Side chain replacements in an antibody Fv modelled against UniProt P78833

The target is the protein with UniProt accession P78833, or possibly one domain of it: MSFPASTHVYIAKIIGKKGEGDKILDLLSKVNEHVLKSEPFTKTYYFARDAKNPDYIFGLELYDSKEVLENSHKTSNPFLAFANYLTSTHAPLAEPLQLLNFKVVDGHLDKDNLGPDAKDYVLYTEYTGDSATLKQQLTVNPKADTSLIIHSLDDPSLYAVVTRYSKSGIEPGPAEISGATSVSQQVIYSGVGFLNRP

The starting Fv is: VH: QVQLQQWGAGLLKPSETLSLTCAVYGGSFSAYEWSWIRQPPGKGLEWIGYITHRGSTNYNPSLKSRVTISVETSKNQFSLKLSSVTAADTAVYYCARGSALWGDYFDYWGRGTLVTVSS VL: DIEMTQSPDSLAVSLGERATINCRSSQSVLYSSNNKNYLAWYQQNPGQPPKLLIYWASTRESGVPDRFSGSGSGTDFTLTISSLQAEDVAVYYCQQWKDWPLTFGQGTKVEIK

Computed backbone of the complex, before any changes:
């Protein structure tokens, strides 16, 4: 098992107003530099654009525990600069920041920060349905460079899957499964940070 | 009960394009990966590739330059085209269902179509 | 590519006796995090498409008789037919689904001795 049982996962949905995506990612790149240097218990810190709307930023964050997040990350100067920008009177967000809390069910992360090829895509898929059925039907794809199955801490009916393939022509992810009452998928492209700590 | 019915031309000349279609009855089309698999006479099985109902594909690298798999979701059908055929492409061609999401083992198969490429 | 090698290529077994088919992969098909082997077994009767027997190395597909069982882990796998029946005369294939491309063993033909 590559994940401690205490692993805490955030999914961040940062929906910027038109033209805000570049500034938001620039601030997050500075946060990432600090995370790499000074926050060794942060295993994933990855932020990237929605493929259809470059001002919608998706974030994936994995911490060894919720205490890592609360005690070190939220007090860093680059994070405070980012947080202050988002809440400033400039009002850069089109919708309130969404932070979704998950635990890891199963999976793996790759060692790359998506490499130098910006054409690699990450898929984020939400499945809502019967919890026991979804747990049984969602399986790790060992053929993916990243295949991560997570379960919401706030909504037992919600599972999510993060997948990444480095090879061209690899299917970005399945549309739905028989146990799901709803499916939502986001294709993510061109980001900053890391999926697995180098 | 899920059924896969397949059809297409069984006799081709070298350099022609193989074209087969598979229709899916009695089950969800959208919940699975749909594959083509071939078997030369008296030999083993070779996975060609899959498609999903959204049109996402993955192909065996050995055939990728010649293979196109397509889907007609409104008809619950998917098709195989294999270009520039030679005698080495003579085989029984099967359509098959991947058994679950990211479960790439095959629980339902078509009856197969023998495609013969003449000399 | 993960190469799948079966042994023997053919096997003659008396009715009611045990048949054992081996499958070896060139790389592990075990995903250690969930302790699952991404391996399946198929039966192909003459003139028929393959039929799924076993998935996850040891889980029988619905409707498959109890005499069929799968075992093994990592790179070495076995399909066992505990008491061979006349209808079990077929070619048997293993298949890995851990890595692209999906690959099958060359097949093992089982005949009545």
């Amino acid at each position: 098992m590559s994940f401690p049982a205490s692993t805490h996962v955030y999914i961040a949905k940062i929906i910027g107003k038109k033209g805000e995506g570049d500034k938001i990612l620039d601030l997050l790149s500075k946060v990432n530099e600090h995370v790499l240097k000074s926050e060794p218990f942060t295993k994933t810190y990855y932020f990237a654009r929605d493929a259809k709307n470059p001002d919608y930023i998706f974030g994936l964050e994995l911490y060894d525990s919720k205490e890592v997040l609360e005690n070190s990350h939220k007090t860093s100067n680059p994070f405070l600069a980012f947080a202050n920008y988002l809440t400033s009177t400039h009002a850069p967000l089109a919708e309130p920041l969404q932070l979704l809390n998950f635990k890891v069910v199963d999976g793996h992360l790759d060692k790359d920060n998506l490499g130098p090829d910006a054409k690699d895509y990450v898929l984020y898929t939400e499945y809502t349905g019967d919890s026991a059925t979804l747990k049984q039907q969602l399986t790790v794809n060992p053929k993916a460079d990243t295949s991560l199955i997570i379960h919401s801490l706030d909504d037992p009916s919600l599972y999510a899957v993060v997948t990444r393939y480095s090879k061209s022509g690899i299917e970005p992810g399945p549309a739905e499964i028989s146990g799901a009452t709803s499916v939502s998928q986001q294709v993510i492209y061109s980001g900053v940070g890391f999926l697995n700590r180098p | 009960q899920v059924q896969l019915q397949q059809w297409g031309a069984g006799l081709l000349k070298p350099s022609e394009t193989l074209s087969l279609t598979c229709a899916v009855y009695g089950g969800s089309f959208s919940a699975y990966e749909w594959s083509w698999i071939r078997q030369p006479p008296g030999k083993g099985l070779e996975w060609i590739g899959y498609i999903t109902h959204r049109g996402s594909t993955n192909y065996n690298p050995s055939l990728k330059s010649r293979v196109t798999i397509s889907v007609e979701t409104s008809k619950n059908q998917f098709s195989l085209k294999l270009s520039s055929v030679t005698a080495a492409d003579t085989a029984v061609y099967y359509c098959a269902r991947g058994s679950a999401l990211w479960g790439d083992y095959f629980d339902y198969w078509g009856r197969g179509t023998l495609v013969t490429v003449s000399s | 590519d993960i190469e799948m090698t079966q042994s023997p290529d053919s096997l003659a077994v008396s009715l009611g006796e045990r048949a054992t088919i081996n499958c070896r992969s060139s790389q592990s098909v075990l995903y250690s995090s969930n302790n699952k082997n991404y391996l399946a077994w198929y039966q192909q009767n003459p003139g028929q498409p393959p039929k799924l027997l076993i998935y996850w190395a040891s889980t029988r597909e619905s409707g498959v008789p109890d005499r069929f069982s799968g075992s093994g882990s990592g790179t070495d796998f076995t399909l066992t037919i505990s008491s061979l029946q006349a209808e079990d005369v077929a070619v048997y294939y293993c298949q890995q689904w851990k890595d692209w491309p999906l690959t099958f063993g060359q097949g093992t033909k089982v005949e009545i001795k």

Binder residues are marked HC (heavy chain) or LC (light chain), and unmarked residues belong to the target. Numbering is sequential along each chain, with no antibody scheme. All structures and binding outcomes here are computed predictions, not measurements.

The site is mostly loops. Around Asp106 to His108, LC Tyr31, LC Ser33 and LC Asn34 supply hydrogen bonds. The stretch from Thr139 to Lys143 meets aromatic residues of both chains, and Lys143 forms a salt bridge with HC Asp104. The loop from Glu171 to Ile177 faces the heavy chain, with HC Leu101 resting against it. The starting Fv is the initial running best.

The first mutant is HC Ala31Tyr/LC Lys98Met. The alanine grazes Glu176 and Ile177, and the lysine lies against Pro142. The mutant is predicted to bind worse and is dropped. It has no reliable placement on the target. Tyrosine may be too bulky for the alanine's space, but either replacement could be responsible.

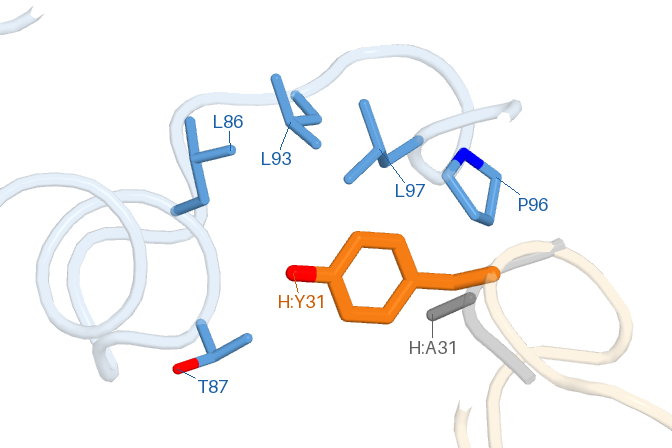
HC Ala31Tyr near Leu86, Leu93 and Pro96, with the old binder overlaid on the new pose, the old side chain gray, the new one orange and target residues blue. Dashes in these pictures mark polar contacts in a single prediction; a bond that most other predictions lack is treated as absent in the text.

In HC Glu33His/HC His53Ile, the original glutamate has no consistent partner and the original histidine only brushes Glu176. The modelled interface deteriorates, so the start remains the running best. The new pose is uncertain, and the sparse old contacts do not explain the loss.

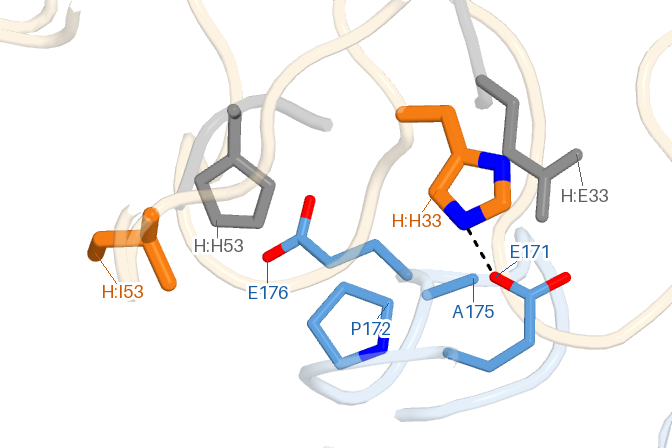
HC Glu33His/HC His53Ile with Glu171, Pro172, Ala175 and Glu176.

HC Glu33Tyr/HC Thr52Tyr replaces the same glutamate, along with a threonine that just reaches Glu171. This mutant is predicted to bind far better and becomes the running best. HC Tyr33 hydrogen bonds to the Gly173 backbone, while HC Tyr52 skims Pro174. HC Leu101 gains contact with Thr139 and a backbone-to-backbone hydrogen bond with Ala175, and HC Trp102 meets Thr163, although HC Arg54 loses its bond to Gln185. Tyrosine plausibly suits this proline- and glycine-containing loop because it offers a broad ring and a hydroxyl that can reach exposed backbone. The credit belongs to the pair.

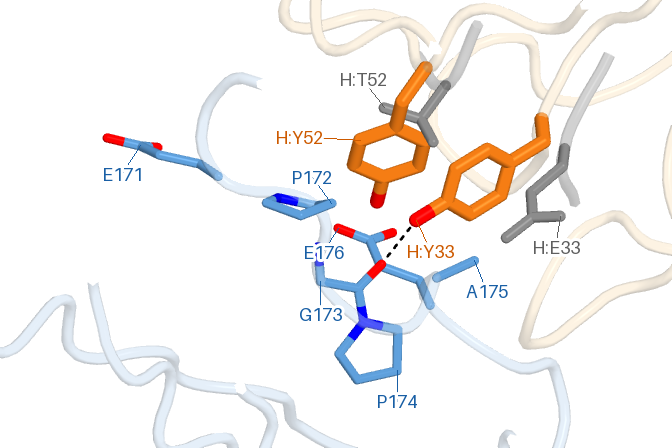
HC Glu33Tyr/HC Thr52Tyr beside the loop from Glu171 to Glu176.

Next is HC Ala100Ser/LC Lys98Tyr. The alanine lightly contacts Ala175, Glu176 and Ile177, and the lysine rests on Pro142. Predicted binding is about the same, and neither replacement is kept. LC Tyr98 takes over the Pro142 contact, and HC Ser100 grazes Ala175. HC residues 56 to 58 gain hydrogen bonds to Gly169 and Lys167, but HC Leu101 loses its hold on Thr139, Pro174 and Ala175. These shifts may cancel out.

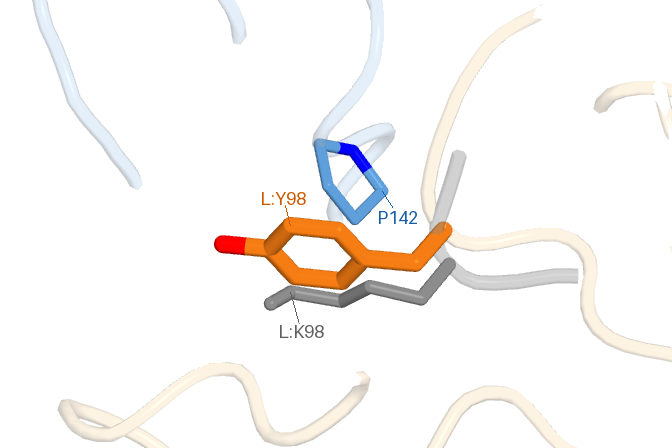
LC Lys98Tyr with Pro142.

HC Tyr52Thr/LC Tyr38Val changes a tyrosine at the edge of Pro174 and another that bonds to the Val140 backbone while leaning on Pro142. The modelled interface deteriorates sharply, and the running best stands. No dependable pose emerges. Valine lacks the reach and hydroxyl of LC Tyr38, a likely cost, though the return to HC Thr52 may also matter.

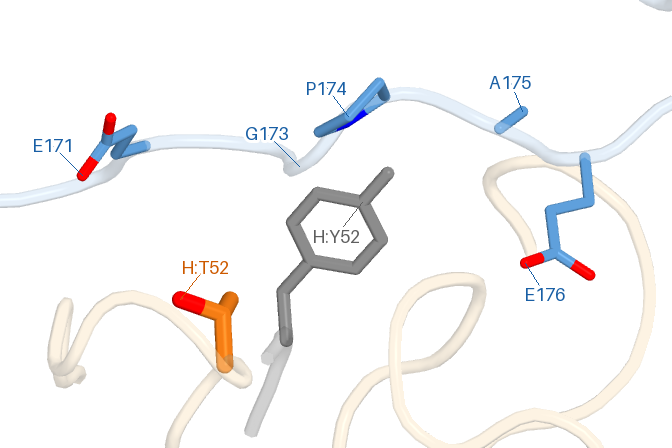
HC Tyr52Thr with Glu171, Pro174 and neighbouring loop residues.

LC Tyr38Ser/LC Lys98Ser replaces side chains that both lie against Pro142, the tyrosine also bonding to Val140. The mutant is predicted to bind far worse and is discarded. Its position on the target is unresolved. Serine has a hydroxyl, but is probably too short to deliver it to Val140 or to cover the proline. Both mutants lacking LC Tyr38 fare badly, which implicates that residue without isolating it.

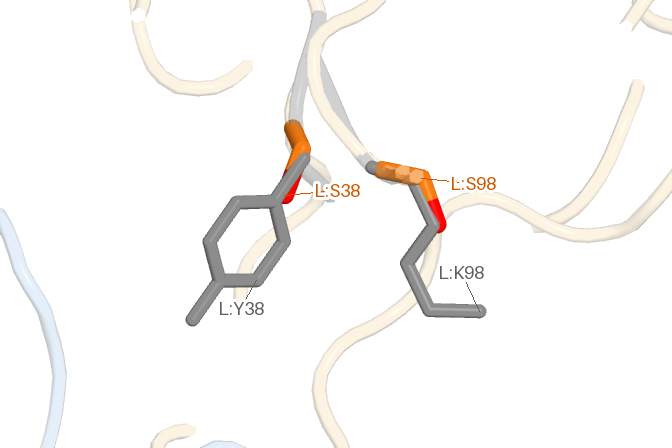
LC Tyr38Ser/LC Lys98Ser, with the old binder overlaid on the new pose and no target residue near enough to draw.

LC Asp99Trp changes an aspartate in marginal contact with Lys143. The modelled interface is about as good as before, so the aspartate stays. Tryptophan likewise only brushes Lys143, suggesting that neither charge nor size counts for much here. Elsewhere, HC Tyr33 shifts its hydrogen bond from Gly173 to Pro172, and it and HC Tyr52 gain packing, while HC Leu101 lets go of Pro174 and Ala175.

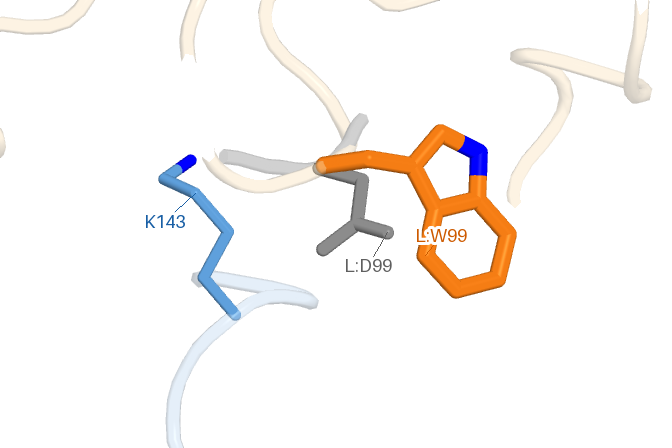
LC Asp99Trp with Lys143.

In HC Ala100Pro/LC Trp97Tyr, the alanine sits loosely by Ala175 to Ile177, and the tryptophan bonds to Lys143 through its own backbone. The mutant is predicted to bind better and becomes the running best. LC Tyr97 preserves that bond, and HC Pro100 just reaches Ile177. New packing appears between HC Tyr33 and Pro172 and between HC Leu101 and Ile177. Proline restricts the backbone and may steady the neighbouring leucine, though the light chain replacement could contribute as well.

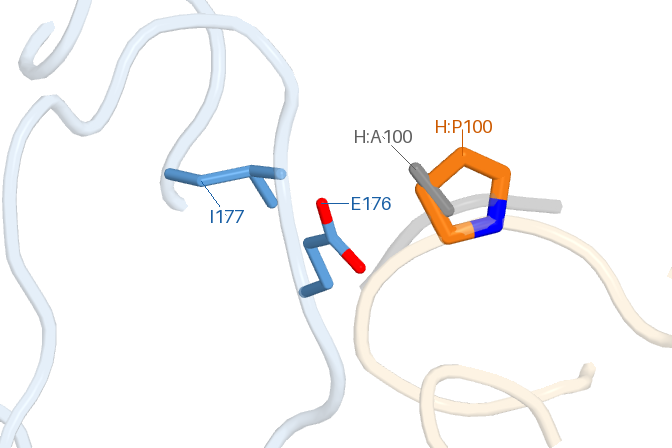
HC Ala100Pro with Glu176 and Ile177.

LC Trp56Ser replaces a ring that lies against Thr139. Predicted binding hardly changes, and the tryptophan is retained. Serine makes no lasting contact, and HC Tyr33 slips off Ala175, while LC Asn34 settles against Asp106 and LC Leu102 against Lys143. The ring therefore seems dispensable, perhaps because other contacts compensate.

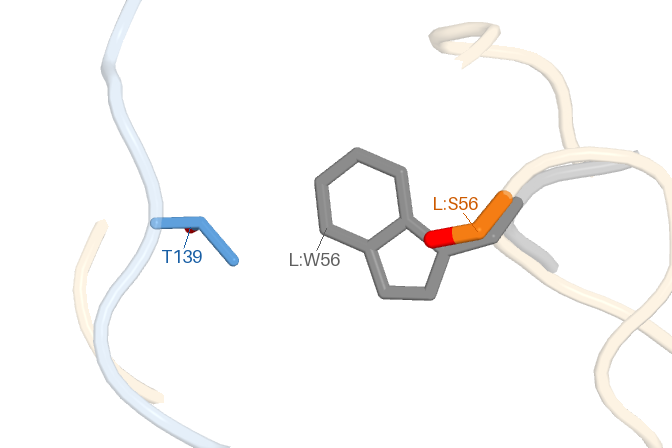
LC Trp56Ser with Thr139.

HC Arg54Asn/LC Ser33Asn involves an arginine that now only grazes Gln185 and a serine hydrogen bonded to Asp106. The modelled interface holds level, leaving the running best unchanged. HC Asn54 finds no regular partner, LC Asn33 bonds instead to Ser2 and the Gly107 backbone, and LC Asn34 adds packing against Asp106. One small polar residue apparently can stand in for another at LC position 33.

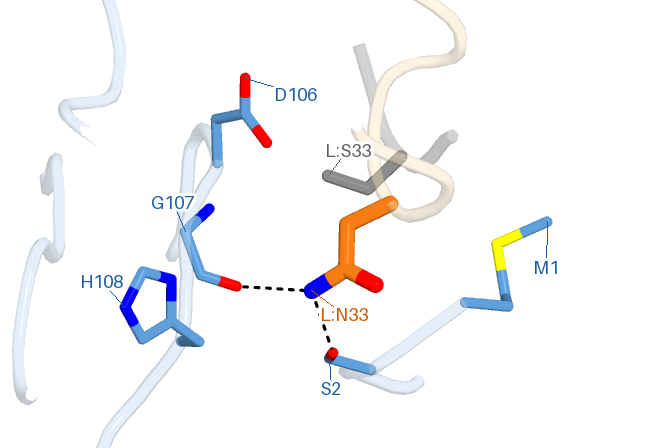
LC Ser33Asn with Ser2, Asp106, Gly107 and His108.

HC Ala31Ser/LC Tyr31Lys changes an alanine at the fringe of Ala175 and Glu176, and a tyrosine that bonds to His108 and the Gly107 backbone while covering those residues, Val140 and Pro142. The mutant is predicted to bind far worse and is set aside. It cannot be placed with confidence. The likelier cause is the loss of the tyrosine, whose rigid ring bridges two target loops in a way a flexible, charged lysine would struggle to copy.

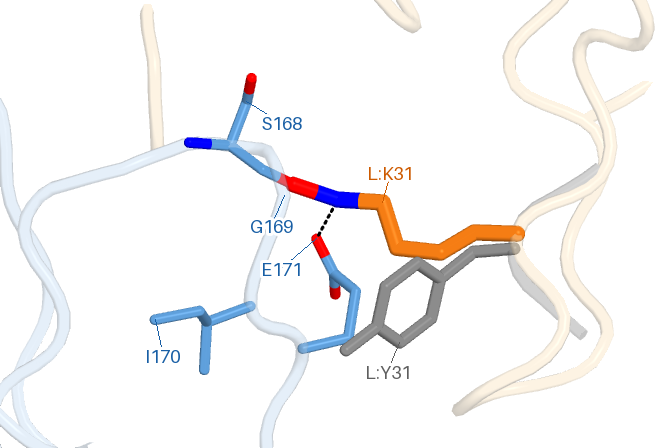
LC Tyr31Lys, with the old binder overlaid on the new pose, near Ser168 to Glu171.

HC Ala31Gly/LC Lys98Tyr returns to the alanine beside Ala175 and Glu176 and the lysine on Pro142. The modelled interface improves slightly, making this the running best. Both new residues keep the old partners, so the contacts do not explain the gain. A tyrosine ring may sit well on proline, but the same replacement gave no net benefit alongside HC Ala100Ser.

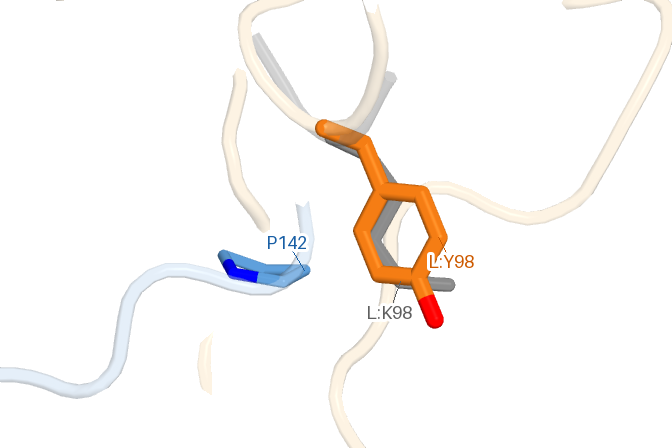
LC Lys98Tyr beside Pro142.

In LC Tyr97Asp/LC Asp99Gln, both original residues meet Lys143, the tyrosine by a backbone hydrogen bond and the aspartate only faintly. This mutant is predicted to bind worse and is not carried forward. Those contacts survive, but the heavy chain's change: HC Tyr33 loses Gly173 and Ala175, and HC Leu101 loses Pro174, while other residues gain packing at Ile170, Pro174 and Glu176. Since LC position 99 tolerated tryptophan, the ring at LC position 97 may be what matters, perhaps by supporting the heavy chain loops.

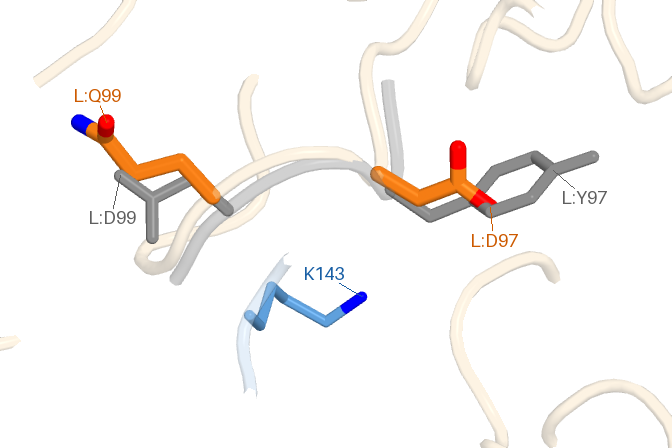
LC Tyr97Asp/LC Asp99Gln with Lys143.

LC Asp99Glu/LC Trp100Tyr replaces the aspartate that brushes Lys143 and a tryptophan pressed against that lysine. The modelled interface deteriorates greatly, and the running best is kept. There is no trustworthy pose to inspect. The broad indole may cover the lysine in a way tyrosine cannot, although the glutamate's part is not tested separately.

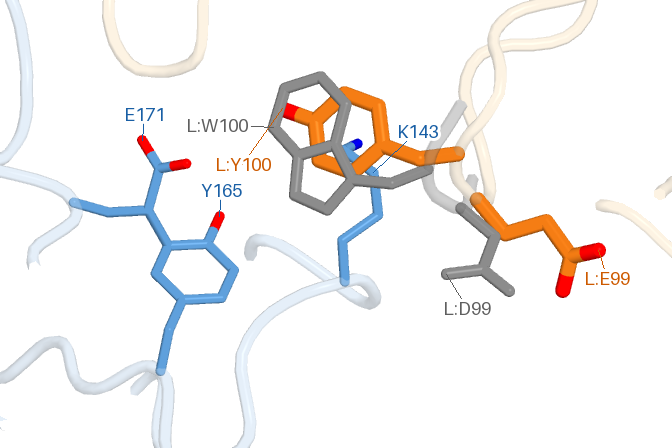
LC Asp99Glu/LC Trp100Tyr with Lys143, Tyr165 and Glu171.

The overall best carries HC Ala31Gly/HC Glu33Tyr/HC Thr52Tyr/HC Ala100Pro and LC Trp97Tyr/LC Lys98Tyr. It has a confidently modelled interface and is predicted to bind far better than the start. Its sequence is: VH: QVQLQQWGAGLLKPSETLSLTCAVYGGSFSGYYWSWIRQPPGKGLEWIGYIYHRGSTNYNPSLKSRVTISVETSKNQFSLKLSSVTAADTAVYYCARGSPLWGDYFDYWGRGTLVTVSS VL: DIEMTQSPDSLAVSLGERATINCRSSQSVLYSSNNKNYLAWYQQNPGQPPKLLIYWASTRESGVPDRFSGSGSGTDFTLTISSLQAEDVAVYYCQQYYDWPLTFGQGTKVEIK

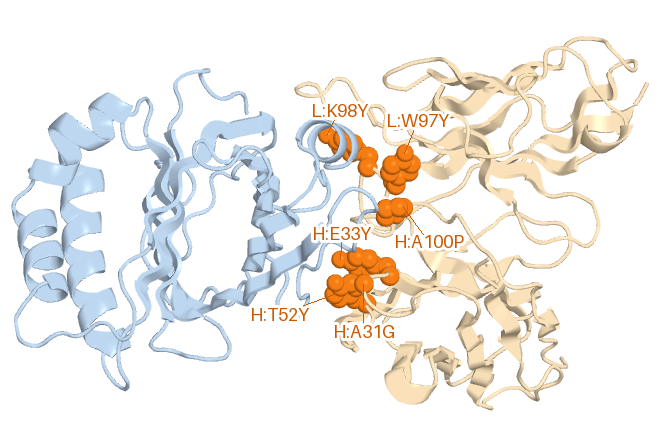
The whole final complex, with the target pale blue, the binder pale orange and side chains that differ from the start as orange spheres.

Against this target, the predictions favor aromatic side chains that cover the loops and hydrogen bond to their backbone. At Gly173 to Ile177, that means tyrosines at HC positions 33 and 52, with hydrophobic HC Leu101 alongside, possibly steadied by HC Pro100. Across Gly107, His108 and Thr139 to Pro142, it means LC Tyr31, LC Tyr38 and HC Trp102. Lys143 is met by acidic HC Asp104, the large ring of LC Trp100 and the backbone of LC position 97, preferably an aromatic residue, while Asp106 takes small polar partners at LC positions 33 and 34.

LC positions 56 and 99 appear to allow variation. The predictions argue against shortening LC Tyr38, putting a charge at LC position 31 or 97, or shrinking LC Trp100, with the caution that each of these was tried only together with another replacement.